A minibinder against Tritrichomonadida nicotinamide-nucleotide adenylyltransferase

The surface covered by the binder combined a largely nonpolar patch, the charged side chains of a lysine and an arginine, and a region lined by strand and loop residues. It belonged to nicotinamide-nucleotide adenylyltransferase from Tritrichomonadida, an enzyme of NAD biosynthesis. All structures and changes in binding described here were model predictions, and none was observed experimentally.

Target sequence: MTEKGDCILTFFGCFSPPTNGHLAALAAAYDHMKYLGYNVLKCIIIPAHGGYSTLKPGLMDAPHRVEMCRIITKDSDFIEVDSVEADKDHWSRTIDTLGYFRGKYPGVKILLICGIDTIDVFETKWREPDVIRILEEFGLVVLPRDNDTLDNLESHCKYLPGRMQNIYKINKNPMNEVSSTLVREKLEKKERVDGLVSHDVIKYIYDNHLYNT

Starting binder sequence: SAKEELEELLSIIVNPDTDEKTNNTTLYSAIKNYADNLVGDKDALNKLVDAMLKSKLFKKFMVKYGMVKKEEDVTRDVAIDFIDIMMEPLMYD

Modelled complex:
């Protein structure tokens, strides 16, 4: 039996709010890498920088997003929250934050959890050198979204052929239809979000009058 | 069309009477429209950057959020770098 070494799984997003879909994705990625023989040291949630909420209405300020992430993960033995992006006074690129974790955890494989929808925009919305570095120096744990499959993943981005060695495909994504956008839409319509969001996060949302509550 | 939508959004950004909330929302919409529909169109990029550099509210935004120390430091290269950062999607919704 061959041990494949240590890894850390990173999960970037706004988390406005964090949902049970996020937790399910984290658990699926953790389980898959463990099945492959990795020692998964932890998963890290990285809430996005606060400046996004001043540009795009509907997103809550970074302190709320970080706090909700801490609430939803407070009893987890494998997920931690790192506010490194949210604490900066300026934006940084995902590749910069991955480099930060590589320096913080020397000798540990740093993997990026993403949906297939992220791969679909690598050619158009990401800088080519950054994508190539992610693929060659780090790696991806890829989940299906909605009705998408991971069959023929190489056809989704021209950078992938010849750079698949650090890509790990997850065949199942429980709750893959749950998103922060869905939750925000339901809250604005005064609909219930039980089962989509944890009870303690729902309480935080209402106590702080977030999303027009 | 995407080009016509961009022109309309940019006219709001350069209007000195536009309020801060409308300006920020419109700037986000302009960058998103560019990123979704117009990547590779150099004229569209130049028009977007020109409008950003004309916007007093954009320069204040860049100082407030640490991209530059002073409004006069908002150059074309700084604006282009901001667009590139904003085009990276907010991952895993």

The 93-residue binder met target residues T54 to P57 and K125 with helix 2, and G51, T54, L55 and W91 with helix 4. Helix 5 ran past the target's W91, R93 and W126, and the C-terminal tail reached H22 and S180. Each mutant was built on and compared with the reference, the best design up to that point, which was initially the starting binder.

Mutant 1. A35R+M87L decreased predicted affinity. In helix 2, R35 packed against target K125, which alanine had only grazed, while in helix 5 leucine gave up most of methionine's contact with that lysine. Either the added positive charge or the lost packing could have been responsible.

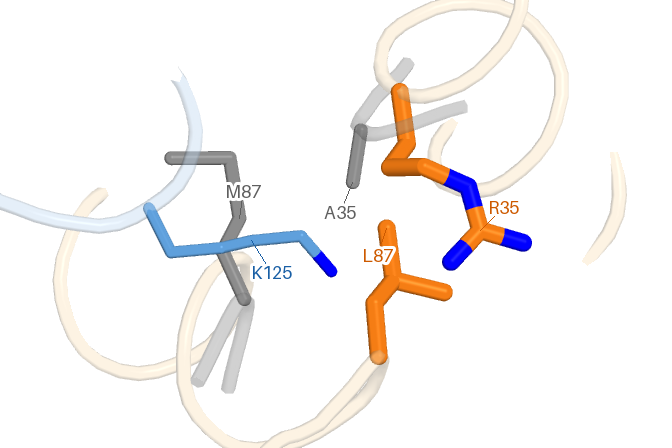
A35R+M87L beside target K125, with old side chains in gray, new ones in orange and target residues in blue, as in all close-ups. Here and below, any dashes link polar atoms that lie close in one sampled model; some don't hold up in repeat predictions, and the text doesn't count them.

Mutant 2. With L90Q, the binder was far less likely to bind, by the model. The helix 5 leucine had rested against target C14 and Y52, and the mutant could not be placed reliably. A polar amide probably suited this nonpolar contact poorly.

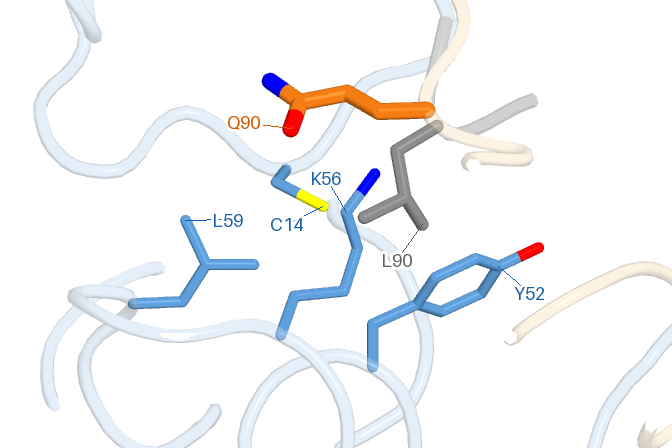
L90Q with target C14, Y52, K56 and L59.

Mutant 3. Y28S greatly underperformed in silico. The tyrosine in helix 2 had lain against target L55 and K56, and without it the model settled on no dependable arrangement. Serine was presumably too small to cover the same surface.

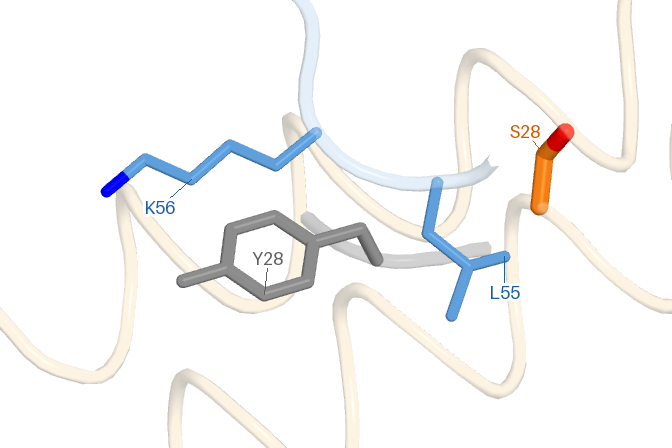
Y28S with target L55 and K56.

Mutant 4. Predicted affinity was also much lower for Y28D, and the binding mode was again uncertain. Aspartate might in principle have paired with target K56, but the result suggested that a charge could not replace the ring's packing on that lysine and L55.

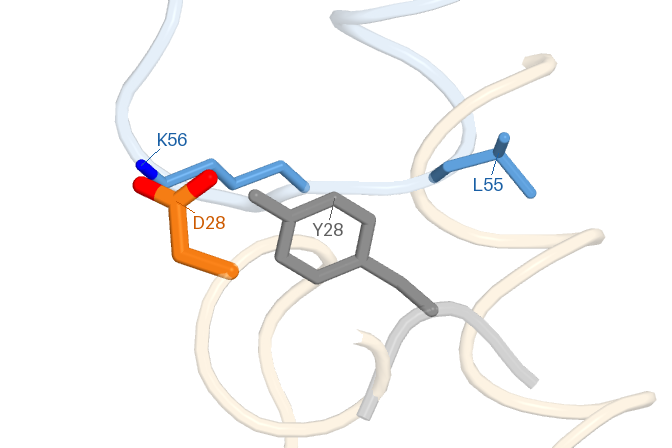
Y28D with target L55 and K56.

Mutant 5. D36P+Y65F was far inferior by the score and yielded no trustworthy complex. Proline removed the binder's salt bridge to target K125 and may have distorted helix 2. Phenylalanine removed only a hydroxyl from the helix 4 ring that had packed on target G51 and T54. Proline was the likelier cause, although the two were not tested separately.

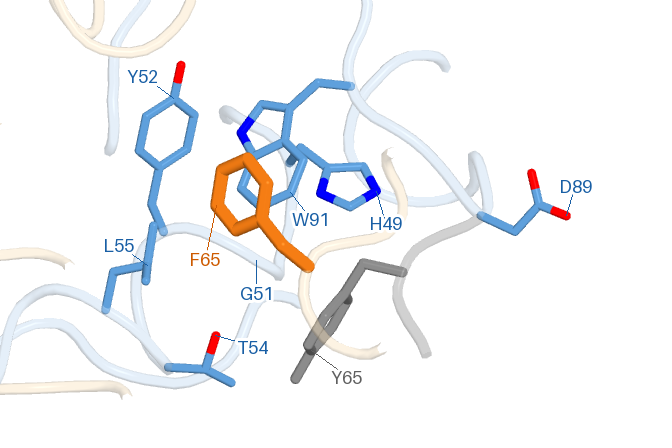
Y65F with nearby target residues, including G51, T54 and W91.

Mutant 6. I85K sharply decreased predicted affinity. The helix 5 isoleucine had packed on target W91 and R93, whereas the lysine's contacts could not be assigned with confidence. Replacing a branched hydrocarbon with a positive charge beside an arginine plausibly cost packing and added repulsion.

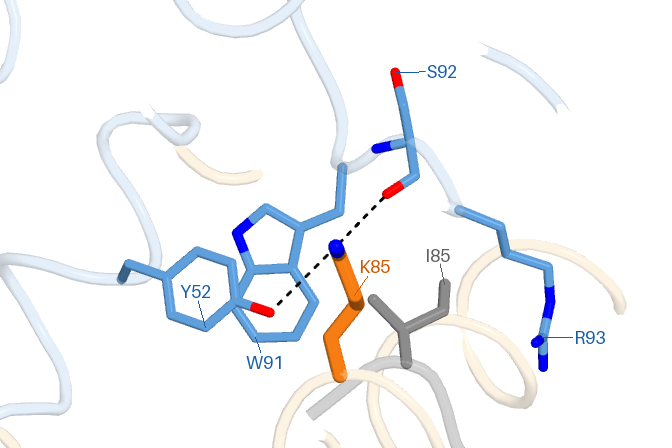
I85K with target Y52, W91, S92 and R93.

Mutant 7. N15D underperformed the reference in silico. Neither asparagine nor aspartate at this binder loop position touched the target consistently, so the contacts offered no explanation.

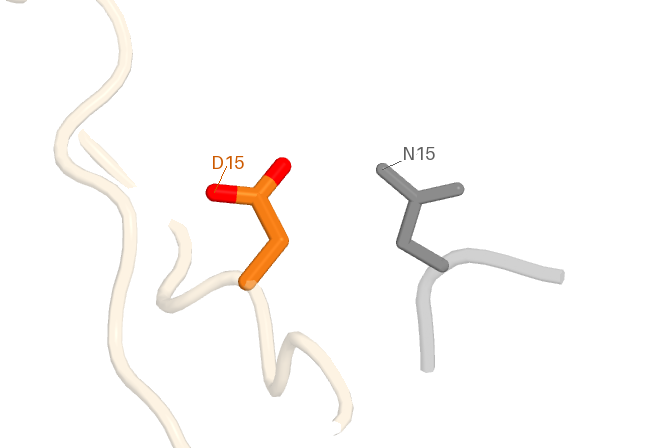
N15D, with no target residue close enough to be drawn.

Mutant 8. For Y65S+L90M, predicted affinity was lower. Serine kept the contact with target T54 but lost G51, and methionine kept C14 while exchanging Y52 for L59. Binder P89 also gained packing on target K125. The smaller residue in helix 4 or the loss of the Y52 contact could each have accounted for the decline.

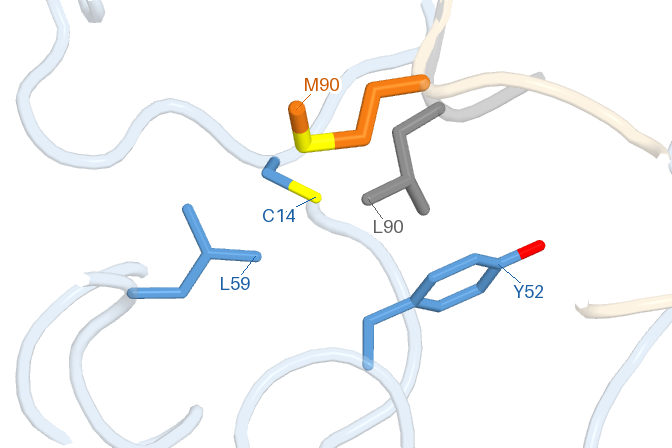
L90M with target C14, Y52 and L59.

Mutant 9. D36K made binding less likely, by the model. The aspartate's salt bridge to target K125 disappeared, and the lysine found no lasting partner. Binder M91 also lost its contact with target L112. The result suggested that helix 2 benefited from a negative charge facing K125.

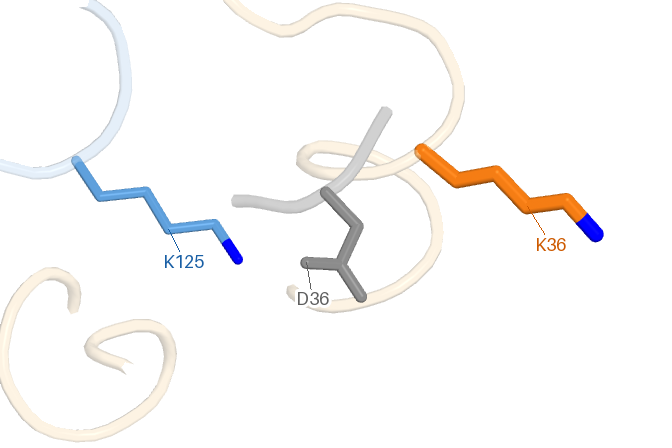
D36K with target K125.

Mutant 10. D81E+I85V, both in helix 5, was inferior by the score. Glutamate preserved the salt bridge to target R93, while the shorter valine still packed on W91 but no longer reached R93. New contacts from binder M67 to target H90 and from the backbone of binder M91 to target T118 evidently did not compensate.

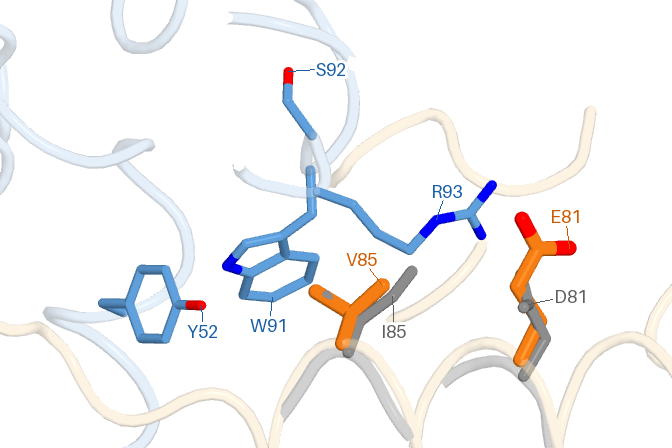
D81E+I85V with target Y52, W91, S92 and R93.

Mutant 11. Predicted affinity decreased with N24V+M87D. Valine in helix 2 packed on target T54 and L55 but could not make the asparagine's hydrogen bond to the T54 backbone. D87 formed a salt bridge with target K125, although binder K32 now also lay near that like charge. Among other adjustments, binder P89 left target V121. The added ion pair was thus not enough to favor this combination.

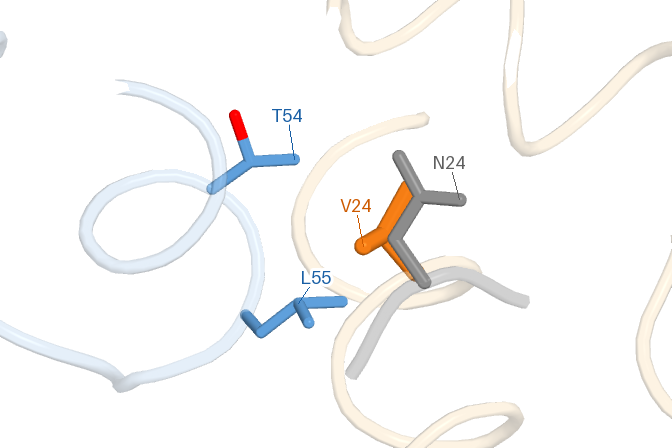
N24V with target T54 and L55.

Mutant 12. Y28E+D36Q was much less likely to bind, by the model, and its placement was unresolved. It removed both the ring that covered target L55 and K56 and the charge that paired with K125. Earlier substitutions at each position had been unfavorable alone, so both mutations may have contributed.

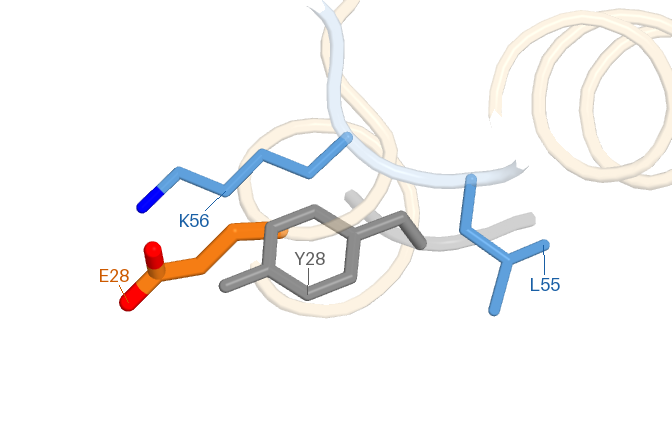
Y28E with target L55 and K56.

Mutant 13. D81E alone increased predicted affinity and became the reference. Both aspartate and glutamate formed a salt bridge with target R93, so the contacts did not reveal the cause, though the extra methylene may have eased the geometry. This result pointed to I85V as the liability in mutant 10.

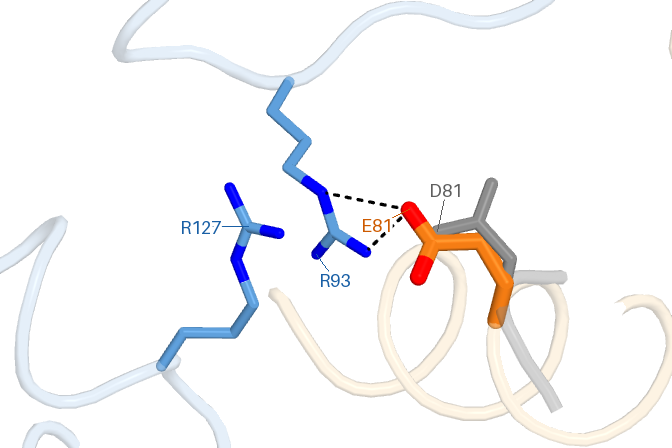
D81E with target R93 and R127.

Mutant 14. P89L+M91Q greatly outperformed the reference in silico and replaced it, carrying D81E forward. Near the end of helix 5, proline had packed on target V121, K125 and W126; leucine instead packed on Y52 and made a backbone hydrogen bond with it. In the tail, M91 had only brushed target F12 and G13 in the reference model, whereas glutamine packed on V121. Binder Y28, V39 and F61 gained contacts with target Y52, T124 and G51, respectively, while I85, M86 and Y92 each lost one. Relieving proline's backbone constraint may have let the C-terminus settle differently, but neither mutation was tested alone.

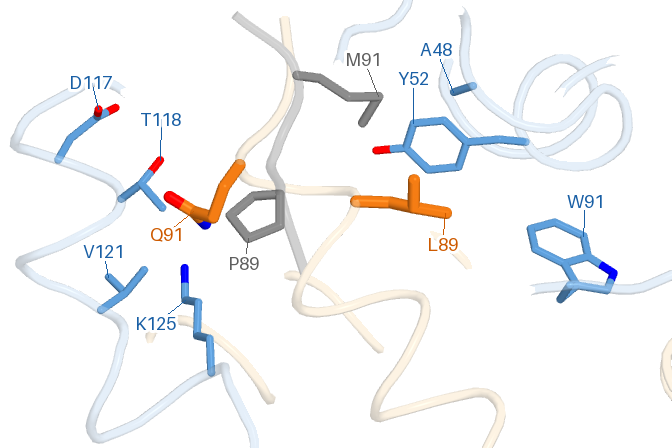
P89L+M91Q with target residues including Y52, W91, D117, V121 and K125.

Mutant 15. M86Q+Y92R was superior by the score and became the reference, retaining the earlier three mutations. In helix 5, position 86 moved from target Y52 and L55 to W91. In the tail, arginine kept the tyrosine's packing on target F12 and G13 and its hydrogen bond to T94, adding a salt bridge to E85 and a backbone hydrogen bond with K56. Binder I85 regained target R93, although E81 lost its salt bridge to it and Y65 lost contacts with T54 and W91. The new charge pairing was a plausible source of the gain, but it could not be separated from M86Q.

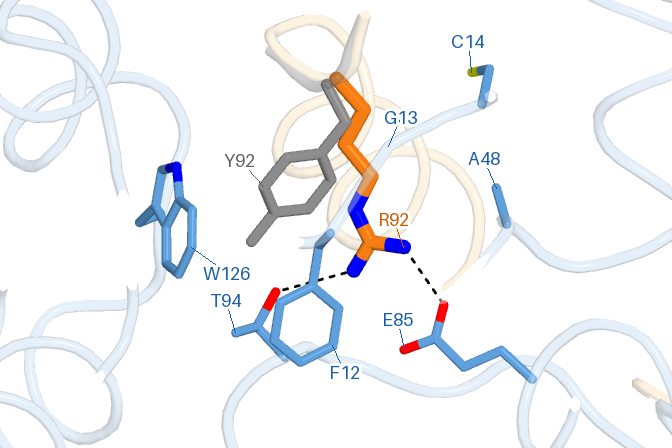
Y92R with target residues including F12, G13, E85 and T94.

Mutant 16. D36G+E88Q lowered predicted affinity. Glycine abolished the salt bridge to target K125. In helix 5, glutamine kept the glutamate's packing on target R93 and W126 and its hydrogen bonds to T94, and avoided the like charge of D130, but the backbone hydrogen bond with K125 was lost. Binder E81 recovered its salt bridge, while Q91, R92 and D93 each lost a hydrogen bond. Given mutant 9, removal of D36 probably contributed, leaving the effect of E88Q uncertain.

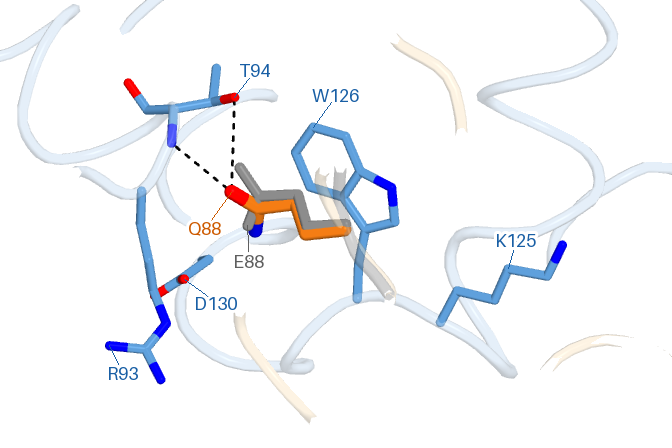
E88Q with target R93, T94, K125, W126 and D130.

Mutant 17. Predicted affinity was far lower with E88Y, and the binder shifted on the target. Tyrosine lost the glutamate's contacts with target R93, T94, K125 and W126, instead packing on A48, H49, W91 and S92 and hydrogen bonding to H49 and E85. Binder T25, Y28 and F61 lost packing as other residues gained it. The ring was probably too bulky for the site that glutamate had occupied.

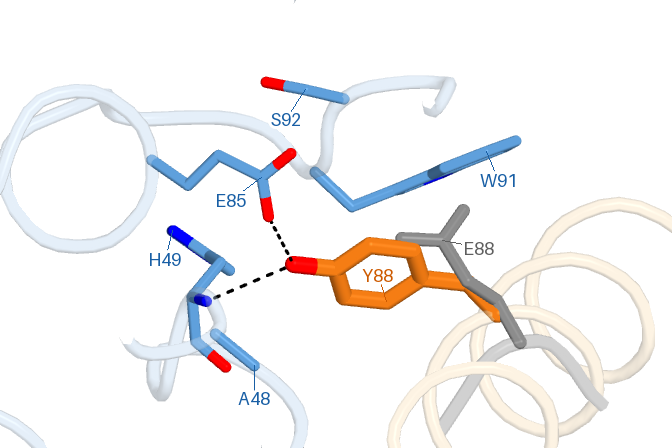
E88Y with target A48, H49, E85, W91 and S92.

The best design was mutant 15, which carried D81E+M86Q+P89L+M91Q+Y92R. It was far superior to the starting binder by the score, and its interface was modelled with confidence.

Final binder sequence: SAKEELEELLSIIVNPDTDEKTNNTTLYSAIKNYADNLVGDKDALNKLVDAMLKSKLFKKFMVKYGMVKKEEDVTRDVAIEFIDIQMELLQRD

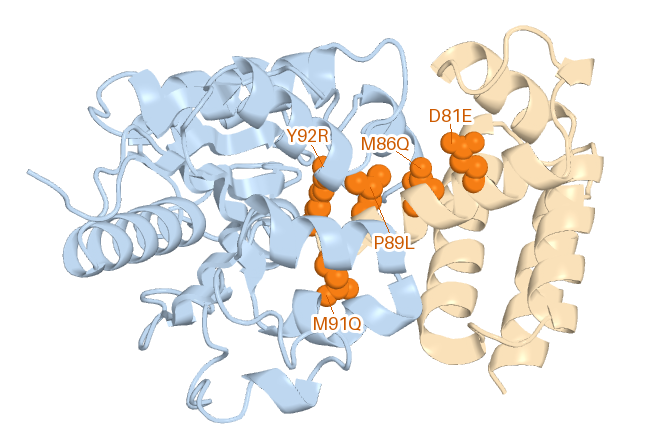
The final complex, with the target in pale blue, the binder in pale orange and side chains that differ from the start as orange spheres.

Overall, the predictions favored nonpolar coverage of target Y52, L55 and W91, bordered by matched charges. The binder supplied this with an aromatic ring at 28, isoleucine at 85 and the rings of F61, Y65 and F82, whose individual contributions were not isolated. Leucine was preferred to glutamine at 90, although it finally lay against target K125. An acid at 36 paired with that lysine, and glutamate at 88 hydrogen bonded to target T94. Glutamate was preferred to aspartate at 81, though its salt bridge did not persist. Toward the C-terminus, the model favored L89 with Q91, contacting target Y52, V121 and D117, and Q86 with R92, contacting target W91 and E85; each was supported only as a pair. It disfavored small or acidic residues at 28, removal of the acid at 36, lysine or valine at 85, a bulky ring at 88 and, for no evident reason, aspartate at 15.